A minibinder against a DUF1572 domain-containing protein

The target was a DUF1572 domain-containing protein from Bacillales, possibly a single domain of it. All structures and outcomes here were computed by prediction, not measured, and real binding may differ.

Target sequence: MDLGRVYLDTALENFRNMKRTAERAIEQLSLHELHWAPNDESNSIARIVKHVAGNMMSRWTDFLTTDGEKPTRNRDKEFEGGYTSREEMMTAWEAGWEKLFQAVGSLEPEDLLKIVTIRTQPHTVVQAIERQVYHLSYHTGQIVYLAKQIRGADWQTLTIPRGKSQEYLENMVNRFGKKDE

Starting binder: HFYDFRYLRFLQDRLRRVRAERRRGGNSPEEEEQLTFYEIILRQLIWNWFIMSALFAMIDDFDDEDDRRRRRRR

Backbone model:
């Protein structure tokens, strides 16, 4: 049984689900609506996208060999301004996700307990992945909530296939349960 | 859905078995290294299950496909 491979596959699936969920919310809104904020202390969806894209670009570029906080990152700018077009926003979004999937997708089970740093603080690779899961789950929730607030009665309910978790459990039980009989 | 308690119980059961094997002792260094790795990974899978379940519960927006099929039949 290779639990390290199970973990990596699970993490990638969860990242894909969060990406898809956020995108289904974003696609219901105009560019103008994507830049709306409920008050001066709150971020628009566009700013959240800017922050998430910058975060992923920084963490996952040269992930195993450089600090997760790149010196070229301007975190403060991620919470300022916005995007002049949907294309510009989605290009930044996809570029960040591409780095995440390339980095995590290239990992082997043997990498999971290796040490990387984020702002000089040591993390196992697993800890860095889970830090990203937490961060993305938080912001995915914000994006969906804001989109629902903007759309109100026009909000189209998101559907996530039930079978992903079921299918995974059934595969694990079949692979490990029968073998251990 | 990430609320699937059968999957959570599966992970918790496997973690319990790994911990019992470690407590029993008599493992080679190689076996102990592998059991330590398994414990770490199983804990993270369980944590991940709770995070993802909390996210989708907080969103409160995803239809269960089984519920949708039942509603259409009515």
């Amino acid at each position: 049984m290779d639990l390290g491979r199970v973990y990596l596959d699970t993490a990638l699936e969860n990242f894909r689900n969060m990406k898809r969920t956020a995108e289904r919310a974003i696609e219901q809104l105009s560019l103008h609506e994507l830049h709306w904020a409920p008050n001066d202390e709150s971020n628009s969806i566009a700013r959240i996208v800017k922050h998430v894209a910058g975060n992923m670009m920084s963490r996952w570029t040269d992930f195993l060999t450089t600090d997760g906080e790149k010196p070229t990152r301007n975190r403060d700018k991620e919470f300022e301004g916005g995007y002049t077009s949907r294309e510009e926003m989605m290009t930044a979004w996809e570029a960040g996700w591409e780095k995440l999937f390339q980095a995590v997708g290239s990992l082997e089970p043997e990498d999971l307990l290796k040490i990387v740093t984020i702002r000089t603080q040591p993390h196992t690779v697993v800890q860095a992945i889970e830090r990203q899961v937490y961060h993305l789950s938080y912001h995915t929730g914000q994006i969906v909530y804001l989109a629902k607030q903007i759309r109100g009665a026009d909000w189209q309910t998101l559907t996530i296939p039930r079978g992903k978790s079921q299918e995974y459990l059934e595969n694990m039980v079949n692979r490990f349960g029968k073998k251990d009989e | 859905h990430f609320y699937d308690f059968r999957y959570l119980r599966f992970l918790q059961d496997r973690l319990r078995r790994v911990r019992a094997e470690r407590r029993r002792g008599g493992n080679s260094p190689e076996e102990e290294e592998q059991l330590t790795f398994y414990e770490i990974i199983l804990r993270q899978l369980i944590w991940n299950w709770f995070i993802m379940s909390a996210l989708f519960a907080m969103i409160d927006d995803f239809d269960d496909e089984d519920d949708r099929r039942r509603r259409r039949r009515r």

The 74-residue binder laid its second helix along a largely helical face of the target. At one end, binder F37, Y38, I40, I41 and L42 covered target L3, G4, Y7, L112 and L113. In the middle, binder Q44 and N48 met target E130, while M52, L55 and I59 continued across target M18, S137 and V144. The binder's first helix rested against target Y168 to D180. Each mutant was compared with the template, the best design up to that point.

1. The first mutant combined D4E and I51R. Binder D4, in a loop, had grazed target L169, while I51, on the second helix, had lain loosely over target V133, Y134 and S137. The prediction was a large step backward. R51 formed a salt bridge with target E130, but E4 found no lasting partner, the binder moved, and its L55 left target T140. A long, charged side chain may have fitted poorly over the valine and tyrosine, whatever the ion pair offered.

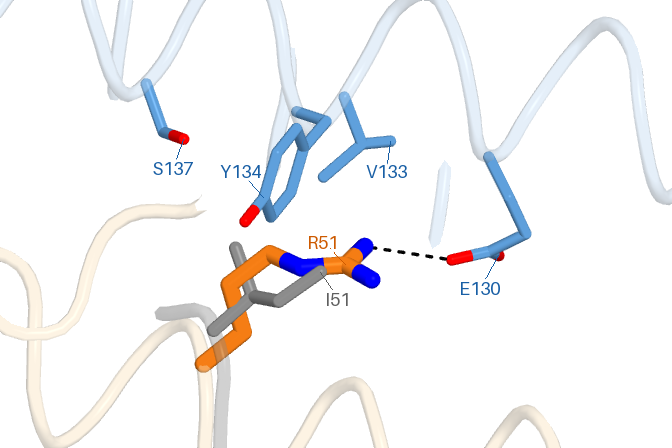
I51R beside target E130, V133, Y134 and S137, with the old side chain gray, the new one orange and target residues blue. These views use one predicted model apiece and draw its polar contacts as dashes; the text goes by what most predictions agree on, which may be fewer bonds.

2. The edits were L45M and D64E. Binder L45, on the second helix, had rested against target Y7 and T10, and loop residue D64 had brushed target R162. Predicted binding dropped sharply. M45 met target V6 and Y7 but not T10, and binder Y7 lost target M172. E64 gained a salt bridge to target R162, yet flexible methionine may have filled the site at 45 less well than leucine.

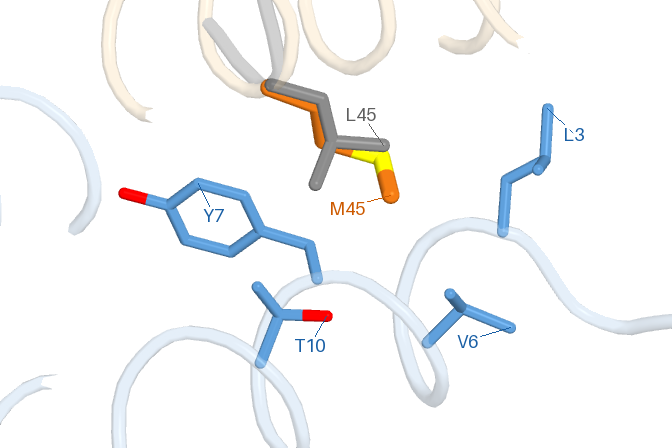
L45M with target L3, V6, Y7 and T10.

3. Y38D and D61E altered opposite ends of the second helix. Binder Y38 had leaned on target L3, while D61 had hydrogen-bonded to target W155 and the L158 backbone and touched T157. The computed verdict was stabilizing for binding, and both edits entered the template. D38 still met target L3, E61 made no persistent contact, and binder L45 gained target V6. With hydrogen bonds lost, the contacts did not readily explain the gain.

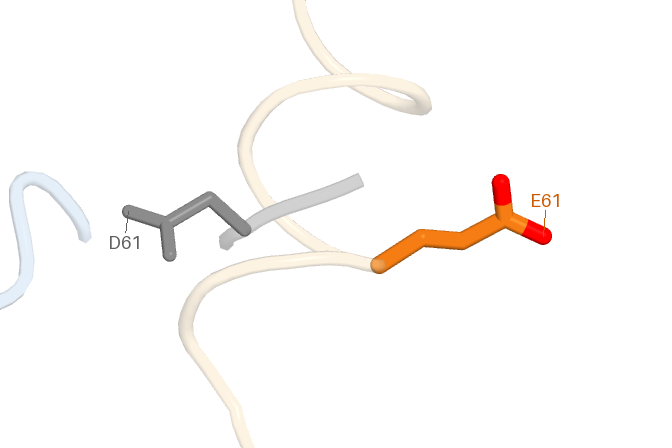
D61E, with the old binder overlaid on the new pose and no target residue near enough to draw.

4. F62R and D66E changed a loop residue and a third-helix residue of the binder, neither in regular contact with the target. In a word, the predicted effect was neutral. The new side chains also stayed clear, which probably explained the tolerance. The template was kept.

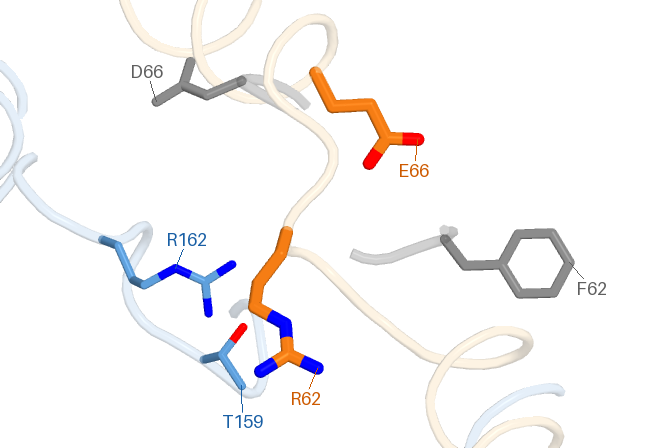
F62R and D66E with target T159 and R162, the old binder overlaid on the new pose.

5. F2W and Y3H lay in the binder's opening loop. In the template, F2 had no settled partner and Y3 skimmed target N14 and N17. The mutant looked like a wash in the model. The binder repositioned, with W2 now skimming those asparagines and H3 disengaged. One light aromatic contact had apparently replaced another.

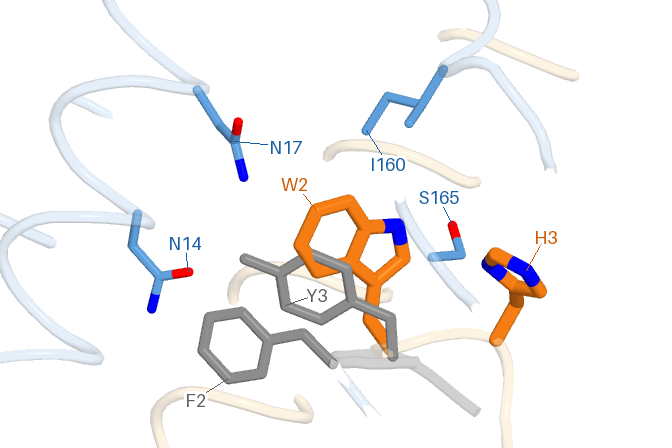
F2W and Y3H with target N14, N17, I160 and S165, the old binder overlaid on the new pose.

6. This mutant paired F10Q with F37L. Binder F10, on the first helix, was making no stable contact, whereas F37, on the second, spanned target G4, L112 and L113. Expected binding fell steeply. Q10 remained unengaged and L37 held only target L113. The binder shifted, its I41 gaining target L112 and its L45 losing V6. Glycine leaves room for a broad ring, which leucine probably could not fill.

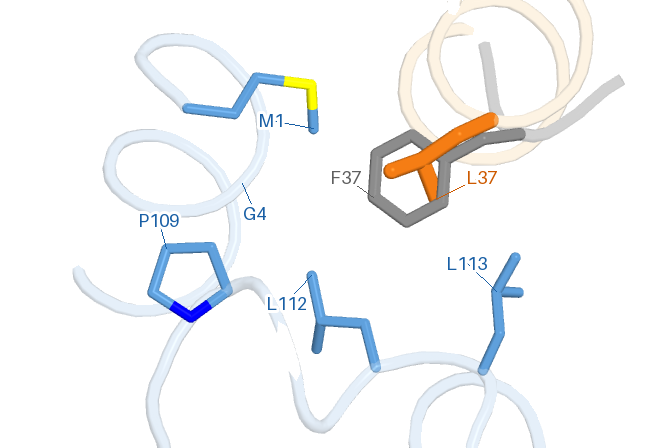
F37L with target M1, G4, P109, L112 and L113.

7. D38I and M52L both fell on the second helix. Binder D38 had touched target L3, and M52 had stretched across target N14 and M18. The modelled verdict was strongly destabilizing. I38 kept target L3, but L52 reached only N14. Binder L55 also lost target M18 and T140, and L45 lost V6. Methionine's unbranched reach may have helped seat this stretch, although D38I could have shared the blame.

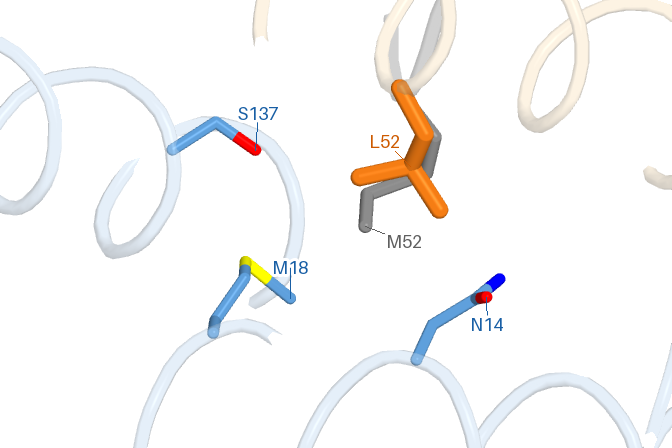
M52L with target N14, M18 and S137.

8. F2W returned, this time with F37V. Binder F2 had been unengaged, and F37 had covered target G4, L112 and L113. In short, the prediction was much worse. W2 hydrogen-bonded to target N14 and contacts appeared elsewhere, including binder W47 against target E130, but V37 only grazed L113. Since F2W had been tolerated in mutant 5, loss of the ring at 37 was the likelier cause.

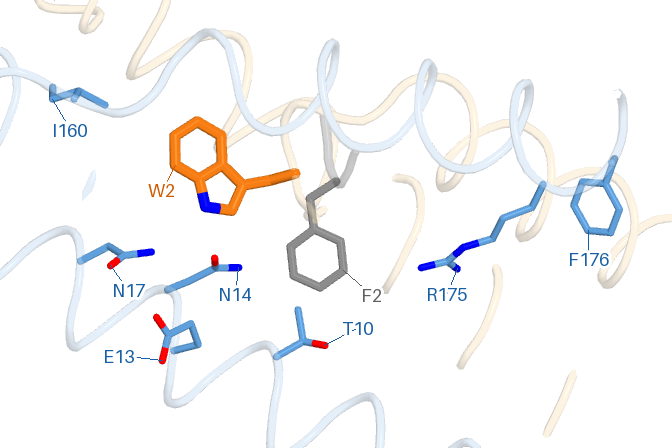
F2W with target T10, E13, N14, N17, I160, R175 and F176.

9. L45I and I59V were conservative edits on the second helix. Binder L45 had contacted target V6, Y7 and T10, and I59 had sat against target V144. The model showed a step backward. In an altered pose, V59 retained target V144 while I45 kept only Y7. As with methionine, the replacement at 45 missed target T10, suggesting that leucine's shape mattered beyond its hydrophobicity.

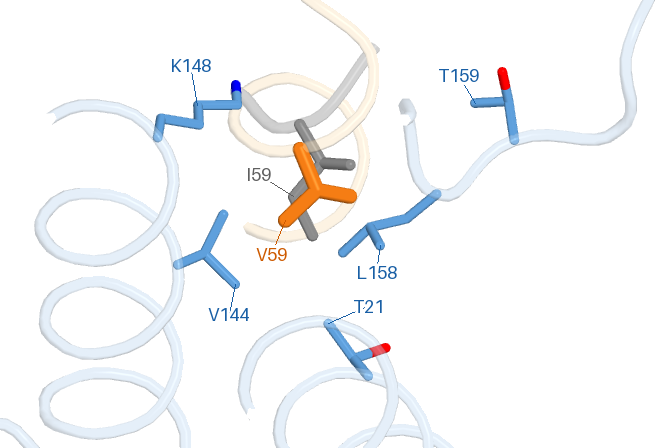
I59V with target T21, V144, K148, L158 and T159.

10. The edits were F2S and M58K. Binder F2 had lacked a regular partner, and M58, late in the second helix, had lightly touched target G141. Predicted binding dropped. The binder moved, S2 brushed target N14, and K58 made no lasting contact. Lysine may have been unwelcome near target K148, but such small contact changes left the cause unclear.

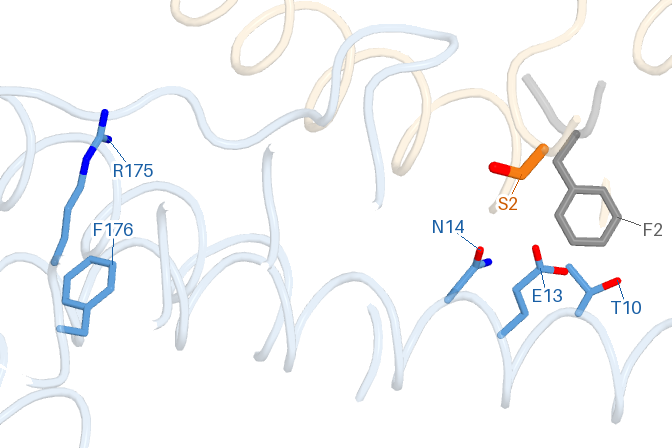
F2S with target T10, E13, N14, R175 and F176.

11. F37L was tried with D63K. Binder F37 had bridged target G4, L112 and L113, and loop residue D63 had skimmed target L158. The computed verdict was destabilizing. L37 again held only target L113, and K63 grazed T157. As the binder moved, its I40 lost target L113 and its L45 lost V6. Every mutant that shrank F37 had fared worse, implicating the ring, although none changed it alone.

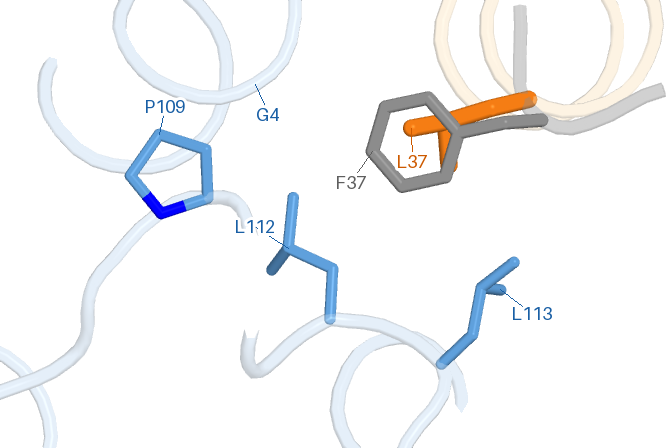
F37L with target G4, P109, L112 and L113.

12. N48S and D60G shortened two side chains on the second helix. Binder N48 had hydrogen-bonded to target E130, while D60 had no firm contact. In a word, the prediction was better, and this mutant became the template. S48 only brushed target N14 and E130, and G60 stayed unengaged. Binder I41 gained target L112 and I51 settled against Y134, though L45 lost V6. Less bulk at 48 may have let the helix sit closer, but the edits were not separated.

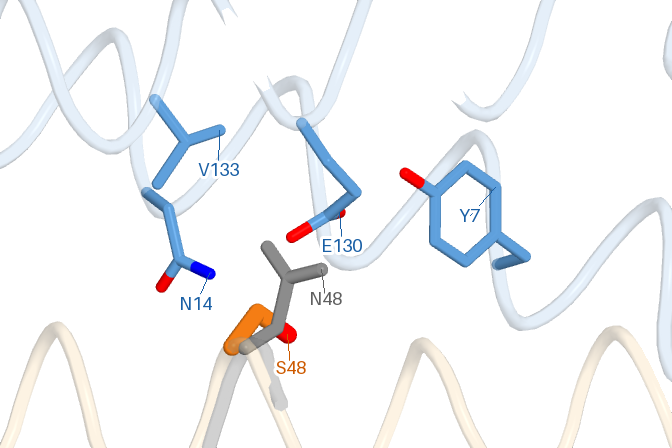
N48S with target Y7, N14, E130 and V133.

13. This mutant carried R6L and L55K. Binder R6, on the first helix, had been free of the target, while L55, on the second, had nestled against target M18, S137 and T140. The model showed a severe setback. L6 stayed free, and K55 merely skimmed target N17, M18 and T21. The displaced binder also lost the contacts of its I41 with target L112 and its Q44 with E130. Burying a charge in this uncharged site was probably costly.

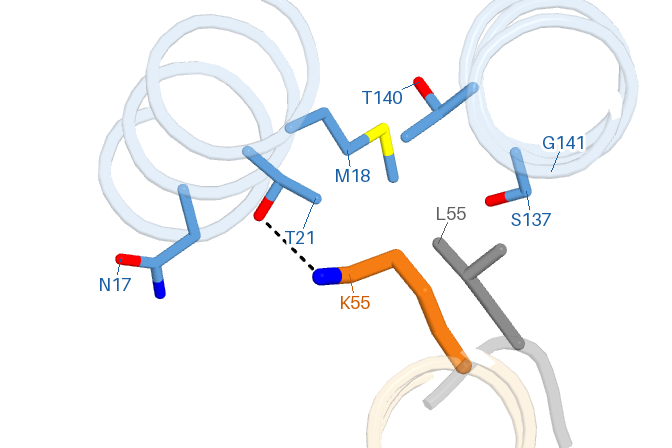
L55K with target N17, M18, T21, S137, T140 and G141.

14. F56V was paired with D67Y. Binder F56, on the second helix, had lightly touched target N17 and T21, and D67, on the third, had no stable partner. Expected binding stayed level. Neither new residue engaged the target, although the binder adjusted and its I51 gained target V133. The ring at 56 seemed to contribute little, and the template stood.

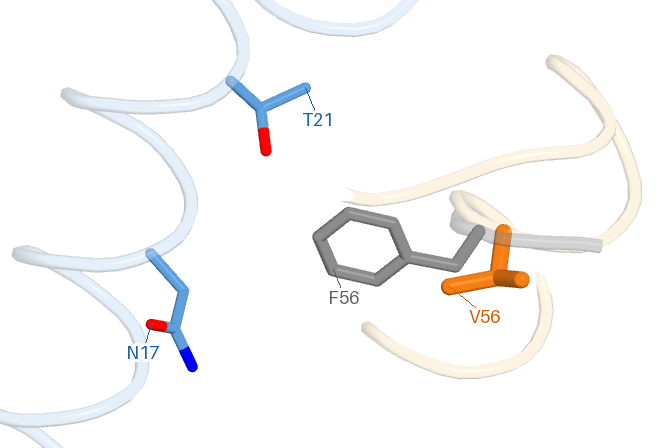
F56V with target N17 and T21.

15. R14H and R17E removed positive charges from the first helix. Binder R14 had grazed target M1, and R17 had made no consistent contact. The computed verdict was neutral. H14 lay against target L3, E17 stayed unengaged, and binder Y7 gained target Y168. Neither arginine appeared essential, and the edits were not retained.

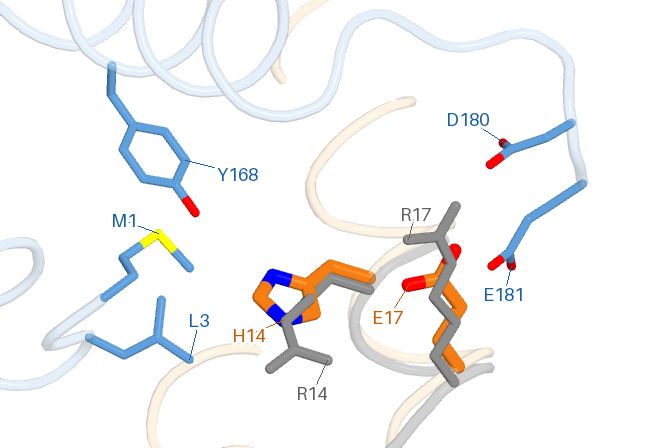
R14H and R17E with target M1, L3, Y168, D180 and E181.

16. The edits were D4S and F10E. In this template, binder D4 had rested on target L169 and F10 on target F176. The predicted effect was, in a word, neutral, so the template remained. Both contacts vanished, while binder Y3 gained a hydrogen bond to target N14. That bond may have compensated, or these peripheral contacts may have counted for little.

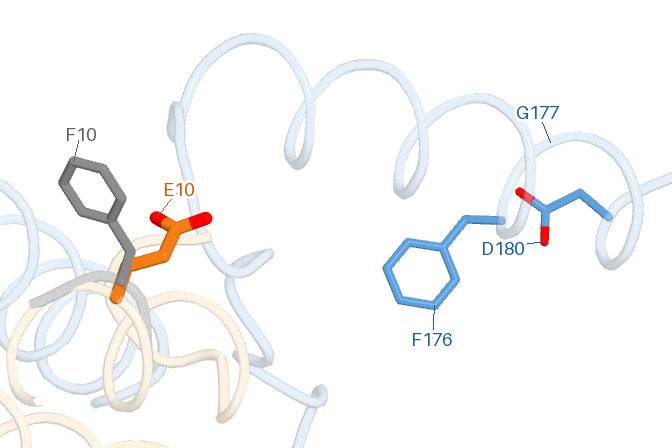
F10E with target F176, G177 and D180.

17. Q44A and W47Q lay in the middle of the second helix. Binder Q44 had contacted target Y7, V126 and E130, and W47 had brushed target E130. The mutant looked like an improvement in the model and became the template. A44 still met target Y7 and E130, Q47 hydrogen-bonded to E130, and binder I51 gained target V133. Alanine may have eased crowding while glutamine gave the carboxylate a well-placed donor, though neither edit was tested alone.

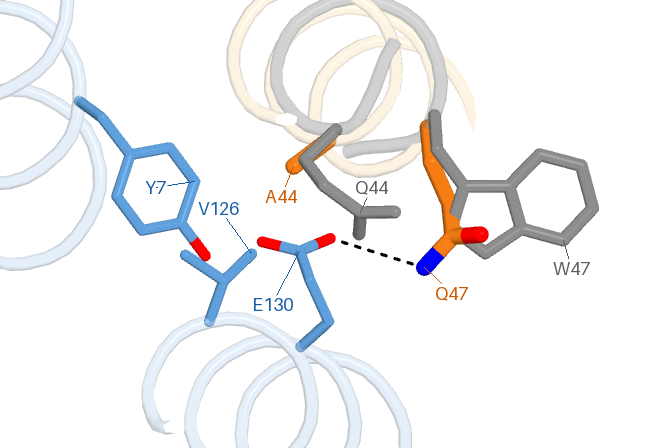
Q44A and W47Q with target Y7, V126 and E130.

Mutant 17 was the best design overall, carrying Y38D, Q44A, W47Q, N48S, D60G and D61E. It was predicted to bind far better than the start, with a confidently modelled interface in which both binder Q47 and S48 hydrogen-bonded to target E130.

Final binder: HFYDFRYLRFLQDRLRRVRAERRRGGNSPEEEEQLTFDEIILRALIQSWFIMSALFAMIGEFDDEDDRRRRRRR

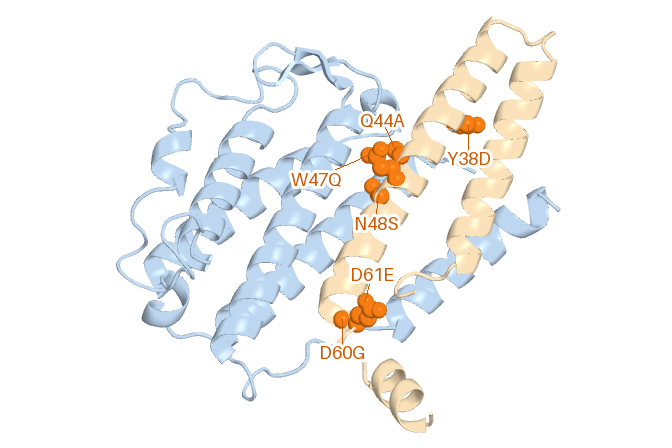
The final complex, with the target pale blue, the binder pale orange and side chains that differ from the start as orange spheres.

The predictions favored a binder whose second helix carried the interface, with hydrophobic residues flanking a compact, polar middle. They favored an aromatic ring at binder 37 over target G4, L112 and L113, supported by I40 and I41, and leucine at 45 against target Y7 and T10. Farther along, they favored isoleucine at 51 over target V133 and Y134, methionine at 52 reaching target M18, and leucine at 55 against target M18, S137 and T140. Around target E130, the preferred combination was alanine at 44 with uncharged hydrogen-bond donors at 47 and 48.

Because edits came in pairs, each preference was an inference. The changes to avoid appeared to be shrinking binder F37, reshaping L45 or M52, and placing positive charge at 51, 55 or possibly 58. New salt bridges did not rescue mutants whose packing had been disturbed, whereas the binder's first helix and its tail tolerated several edits with little predicted effect.